User: A phenylalanine juts from a helix of the bacterial mRNA interferase HigB, in the site this nanobody is modelled to cover.

The target is: MRIVTHKRIQEFVKKHADAELPLRFRYSTTSKKEWNSLNDIKKDFNSVDYVGNHRFVFSIKGNNYRLIAIISFNAKKVYIRFIGTHAEYDEIQDIQNI

The starting nanobody is: QWQLVESGGGLVQAGGSLRLSCTASGFTISRALMGWYRQTAGNEREWVAFIDMEGDTYYADSVKGRFTISRDNAKNTVYLQMNSLKPEDTAVYYCAAAIRYNNEDYDYWGQGTPVTVSS

How do they meet?

Advisor: That residue is target F25, numbering each chain sequentially rather than by an antibody scheme. Its helix also presents hydrophobic L21 and P22 and positive R24, R26 and K32, while nearby target loops carry F45, N46, S47 and K61. All three binder CDRs and part of the framework touch this site. Every structure and outcome here is a computed prediction, plausible but unverified by experiment.

User: The first trial is F50->S + M53->Q + I99->V + D105->K. Binder F50 rests on target L21 and R24, M53 and more faintly I99 touch target F25, and D105 pairs with target R26. Is binding diminished?

Advisor: Yes, predicted binding is greatly diminished, and no reliable pose emerges. Lysine facing target R26 plausibly turns attraction into repulsion, though losing the binder's F50 ring could also matter.

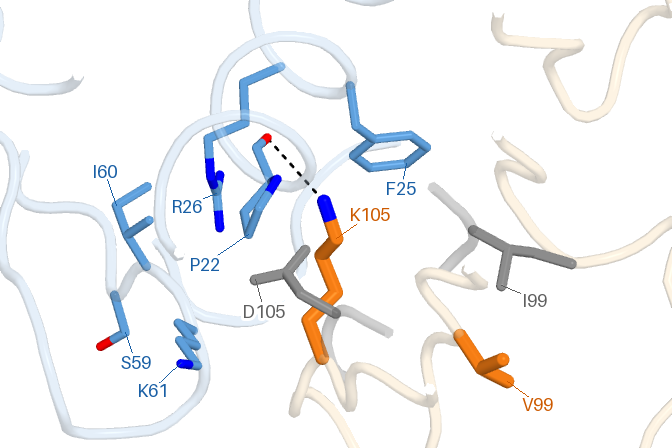
Binder D105->K and I99->V near target F25, R26 and K61, with old side chains gray, new ones orange and target residues blue. Each close-up shows one of several predicted models, with close polar atoms joined by dashes; the text goes by what most predictions agree on, which may be fewer bonds.

User: Binder R100 lies against target F25 and F45, close to the like charge of R26, and binder N103 grazes target N46. How would binding shift with R100->Y + N103->G?

Advisor: It is predicted to strengthen greatly, making this the parent sequence, on which further changes build. Y100 packs against target F25, R26 and F45 and hydrogen-bonds to N46 and the backbone of N46 and S47. The binder's G103 backbone also bonds to those two residues. Relieved repulsion and new hydrogen bonds probably both help, though neither change is isolated.

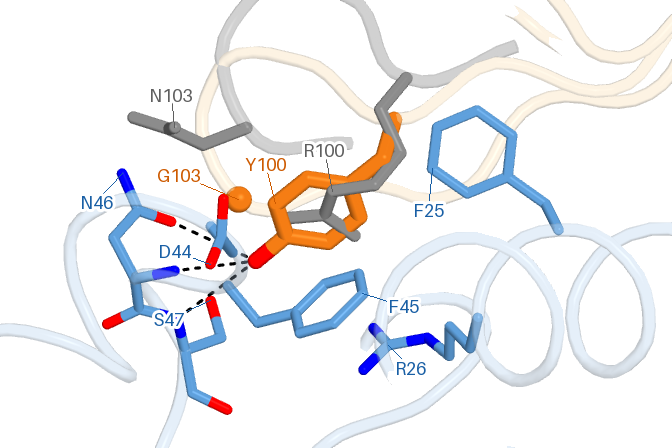
Binder R100->Y and N103->G beside target F25, R26, F45, N46 and S47.

User: Binder L33 touches target R24 and F25, and Y100 has those hydrogen bonds. Assuming L33->W + Y100->F were built, would it beat the parent sequence?

Advisor: Probably not; it is predicted to fall far short. W33 adds contact with target L21, and F100 keeps the ring packing but loses the hydrogen bonds. The missing hydroxyl is a likely cause, although tryptophan's bulk may also disturb the fit.

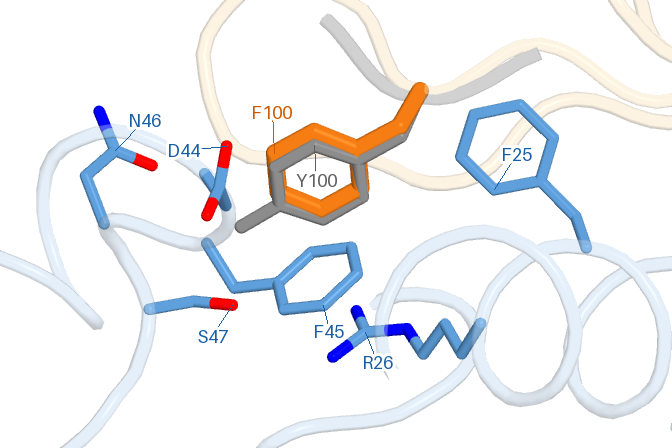
Binder Y100->F beside target F25, F45, N46 and S47.

User: With binder L33 on target R24 and F25, and G103 bonded to target N46 and S47, is L33->R + G103->P a tighter or looser binder than the parent sequence?

Advisor: Much looser in the prediction, with no dependable placement. Arginine would bring positive charge toward target R24, while proline restricts the loop and lacks a backbone NH. Either could be responsible.

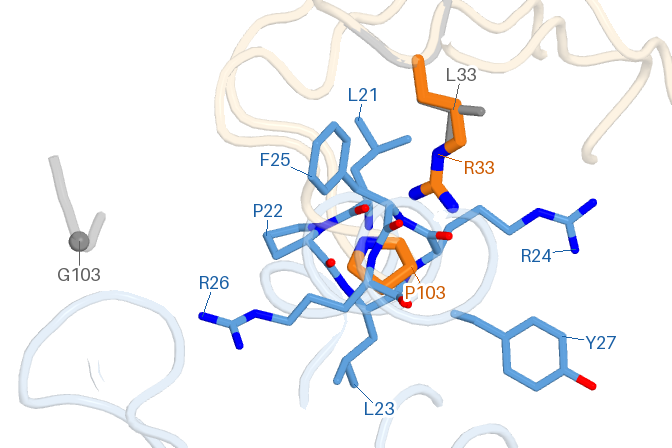
Binder G103->P and L33->R, laid onto the parent sequence's pose, with target R24, F25 and R26.

User: Binder E54 touches target K32, I99 skims target F25, N102 skims target N46, and Y106 has no steady partner. How does E54->A + I99->L + N102->G + Y106->L look for binding?

Advisor: Promising: predicted binding improves, and this becomes the parent sequence. A54 still touches target K32, L99 still skims F25, and G102 and L106 make no lasting contact. Binder M53 gains target S28, but binder G103 loses its hydrogen bonds. The contacts do not explain the improvement.

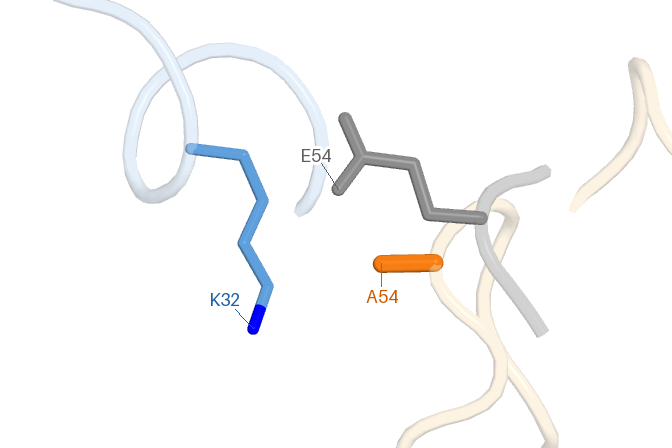
Binder E54->A beside target K32.

User: Assess whether F50->Y + L99->V + Y100->H + G103->I gains or loses affinity. Binder F50 covers target L21 and R24, Y100 spans target F25, R26 and D44 through N46, and L99 and G103 make only glancing contact.

Advisor: It is expected to lose a great deal. Y50 and V99 keep similar contacts and I103 meets target N46, but H100 retains only target F25 and F45. Histidine is probably too short to reproduce tyrosine's hydrogen bonds, though the other changes may contribute.

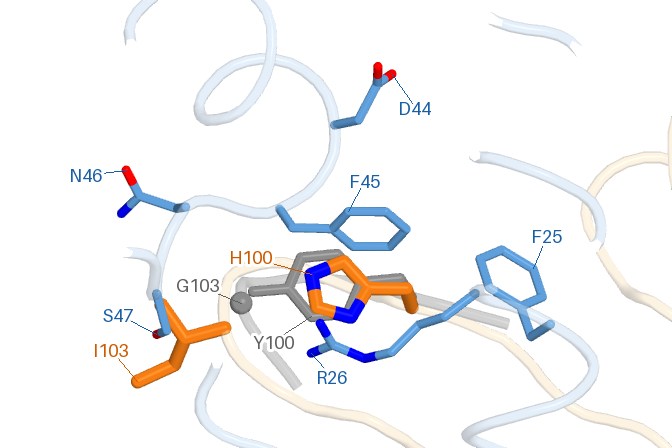
Binder Y100->H and G103->I beside target F25, F45 and N46.

User: Next is R31->M + A54->E + Y58->V + D105->E. Binder R31 brushes target F25, A54 and more faintly Y58 touch target K32, and D105 holds target P22, R26 and K61. Is binding diminished?

Advisor: Yes, sharply, by prediction. E54 forms a salt bridge with target K32, and M31 and V58 remain marginal. E105 keeps the bridge to target R26 and the bond to K61's backbone but stops packing against K61, while binder M53 loses target S28 and T29. The longer acid may displace the binder slightly, but the cause is uncertain.

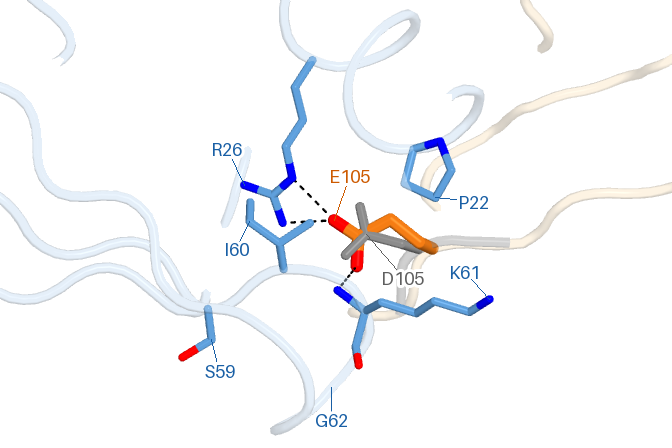
Binder D105->E among target P22, R26 and K61.

User: Binder G102 has no stable contact, and D107 lies on target L21 and P22. How would binding shift with G102->N + D107->A?

Advisor: Predicted binding hardly shifts, so the parent sequence stays. N102 finds no partner, and A107 keeps only target L21. This suggests that the acid at binder position 107 is dispensable.

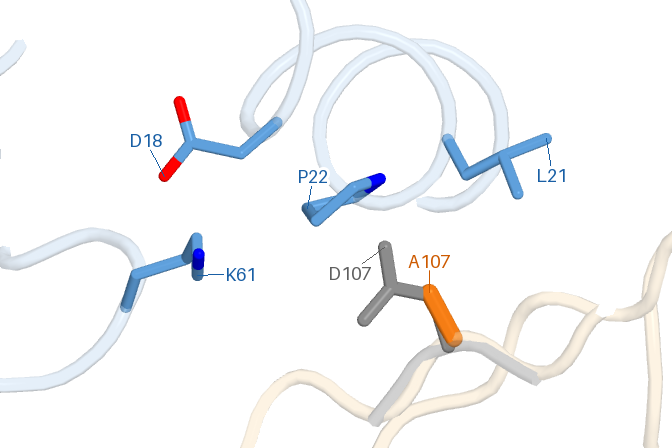
Binder D107->A near target L21, P22 and K61.

User: Binder D52 hydrogen-bonds to target S28 and pairs with K32, while binder A98 sits on target L21. If built, would D52->R + A98->Q beat the parent sequence?

Advisor: Probably not; it is modelled as far weaker, without a trustworthy pose. Arginine could repel target K32, and glutamine may not fit where alanine meets L21.

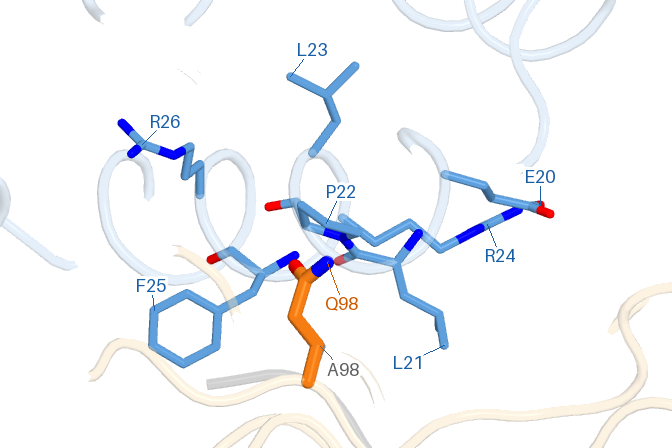
Binder A98->Q, laid onto the parent sequence's pose, near target L21, P22 and F25.

User: Binder F50, A98 and D107 all touch target L21, and Y58 grazes target K32. Relative to the parent sequence, is F50->K + Y58->D + A98->D + D107->N tighter or looser?

Advisor: Far looser, as computed, and its position on the target is unresolved. Burying new charges around hydrophobic target L21 is probably costly, because they must shed water.

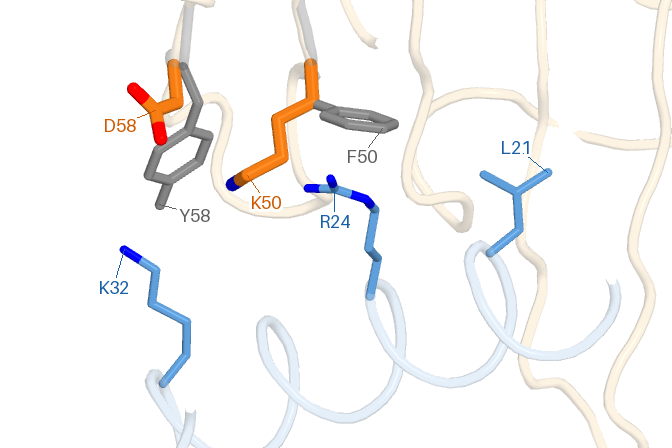
Binder F50->K and Y58->D, laid onto the parent sequence's pose, near target L21, R24 and K32.

User: Binder D56 forms a salt bridge with target K32, and A96 touches target L21. How does D56->F + A96->S look?

Advisor: Unremarkable, with predicted binding about unchanged, so neither change is kept. F56 lies against target K32, and S96 still meets target L21. Packing along lysine's carbon chain may offset the lost salt bridge, and serine is nearly as small as alanine.

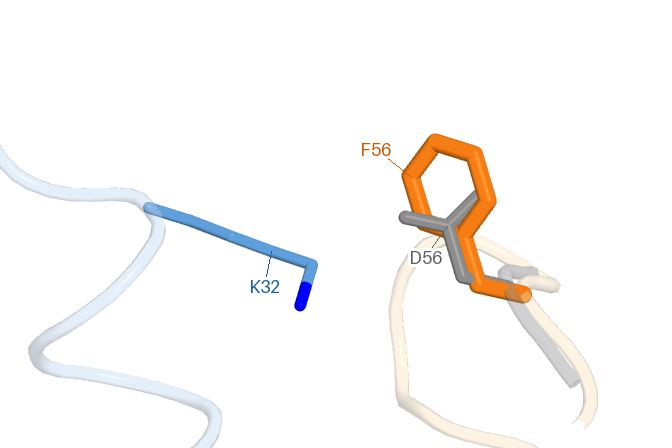
Binder D56->F beside target K32.

User: Assess L33->Y + L99->D + Y100->D + D107->Y for affinity. Binder L33, Y100 and marginally L99 touch target F25, Y100 also bonds to target N46, and D107 meets target L21 and P22.

Advisor: A large loss is expected, and no convincing complex forms. Aspartate at binder position 100 removes the ring and puts negative charge near target D44. That is a plausible cause, though the new tyrosines could also crowd the helix.

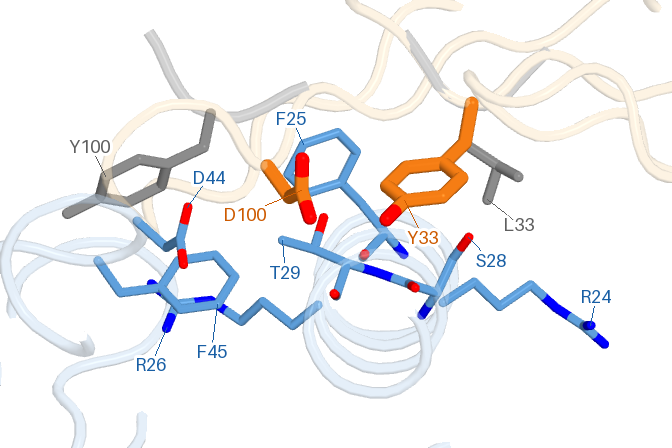
Binder Y100->D and L33->Y, laid onto the parent sequence's pose, near target R24, F25, D44 and F45.

User: Binder L33 and F50 cover target L21, R24 and F25 between them, while D52 and D105 pair with target K32 and R26. Is binding diminished in L33->N + F50->R + D52->L + D105->L?

Advisor: Yes, severely in the prediction, with no settled pose. Polar groups replace hydrophobic ones and leucines replace the paired acids, so the chemistry probably mismatches in several places.

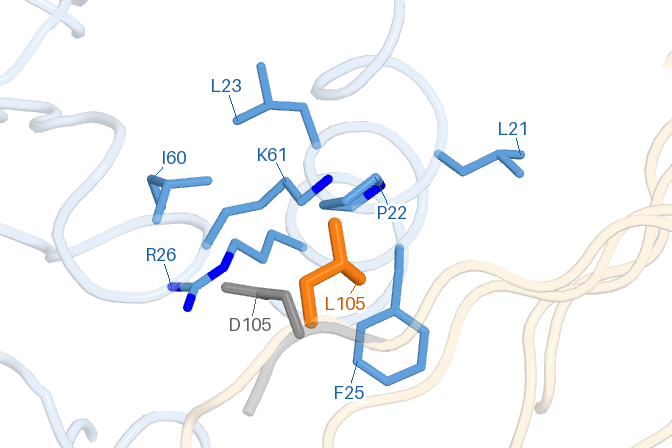
Binder D105->L, laid onto the parent sequence's pose, near target P22, R26 and K61.

User: Binder L33 rests on target R24 and F25, and D56 pairs with target K32. How would binding shift with L33->Q + D56->Y?

Advisor: It is predicted to weaken greatly. Q33 keeps the same neighbours and Y56 leans on target K32, but binder F50 loses target L21, and M53 loses target S28 and T29. Since phenylalanine is tolerated at binder position 56, suspicion falls mainly on polar glutamine against target F25.

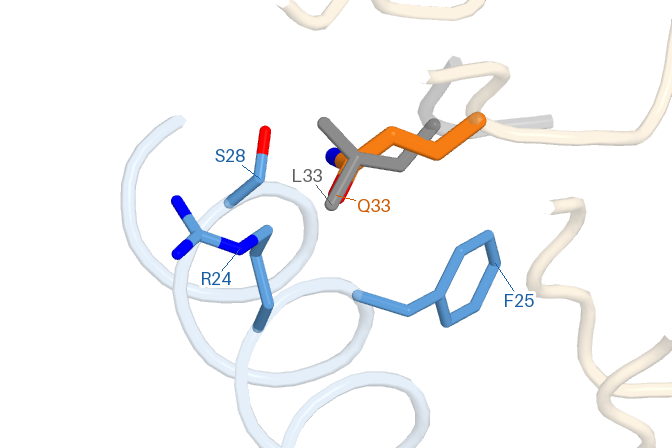
Binder L33->Q beside target R24, F25 and S28.

User: Binder Y100 and D105 both touch target R26, and they hydrogen-bond to target N46 and K61 respectively. Would Y100->W + D105->E, if built, beat the parent sequence?

Advisor: Probably not; computed binding falls far short. W100 touches target F25, D44 and F45 but loses R26 and the hydrogen bonds. E105 keeps its salt bridge but lets go of target K61. Both larger side chains seem to miss the polar geometry.

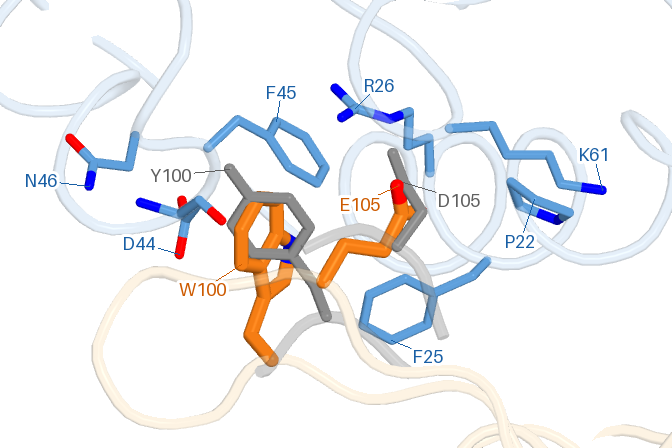
Binder Y100->W and D105->E among target F25, R26, F45, N46 and K61.

User: Binder Y58 only brushes target K32, and D107 lies on target L21 and P22. Is Y58->I + D107->V tighter or looser than the parent sequence?

Advisor: Tighter, by prediction, and both changes are kept. V107 packs against target L21 and P22, I58 has no steady contact, and binder D52 trades its hydrogen bond to target S28 for packing. Valine probably suits the hydrophobic patch better than aspartate and covers more than alanine, although a contribution from I58 cannot be excluded.

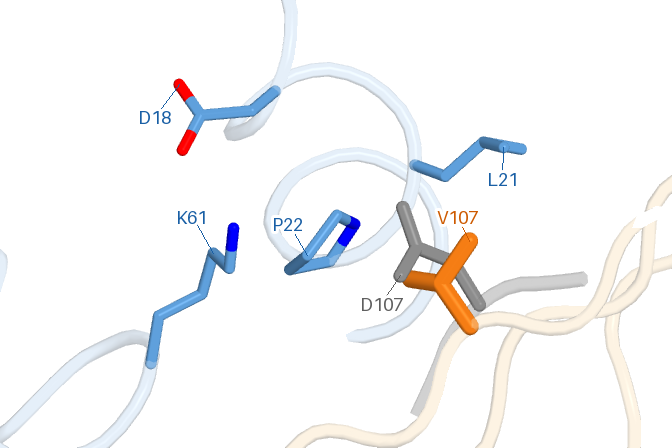
Binder D107->V near target L21, P22 and K61.

User: Which design comes out best overall?

Advisor: The one carrying E54->A + Y58->I + I99->L + R100->Y + N102->G + N103->G + Y106->L + D107->V. It has a confidently modelled interface and is predicted to bind far better than the start.

Its sequence is: QWQLVESGGGLVQAGGSLRLSCTASGFTISRALMGWYRQTAGNEREWVAFIDMAGDTIYADSVKGRFTISRDNAKNTVYLQMNSLKPEDTAVYYCAAALYYGGEDLVYWGQGTPVTVSS

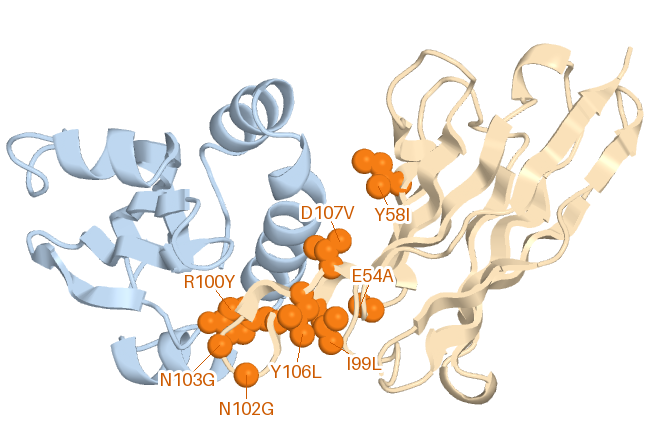
The whole final complex, with the target pale blue, the binder pale orange and side chains that differ from the start as orange spheres.

User: What does this target want from a binder?

Advisor: The predictions favor hydrophobic cover for target L21, P22 and F25, supplied by binder L33, F50, M53, V107 and W109, with small residues at 96 and 98. They favor tyrosine at binder position 100, its ring against target F25 and F45 and its hydroxyl able to bond to the N46 loop. Around that core, binder D105 and D52 pair with target R26 and K32, and binder Y37 hydrogen-bonds to target E20. The binder's acids at 54, 56 and 107 appear dispensable.

Because the changes come in groups, individual blame remains an inference. Still, the predictions disfavor binders with positive charge facing target R24, R26 or K32, buried charge beside target L21, polar or bulky residues at binder position 33, or even close substitutes for the binder's Y100 and D105.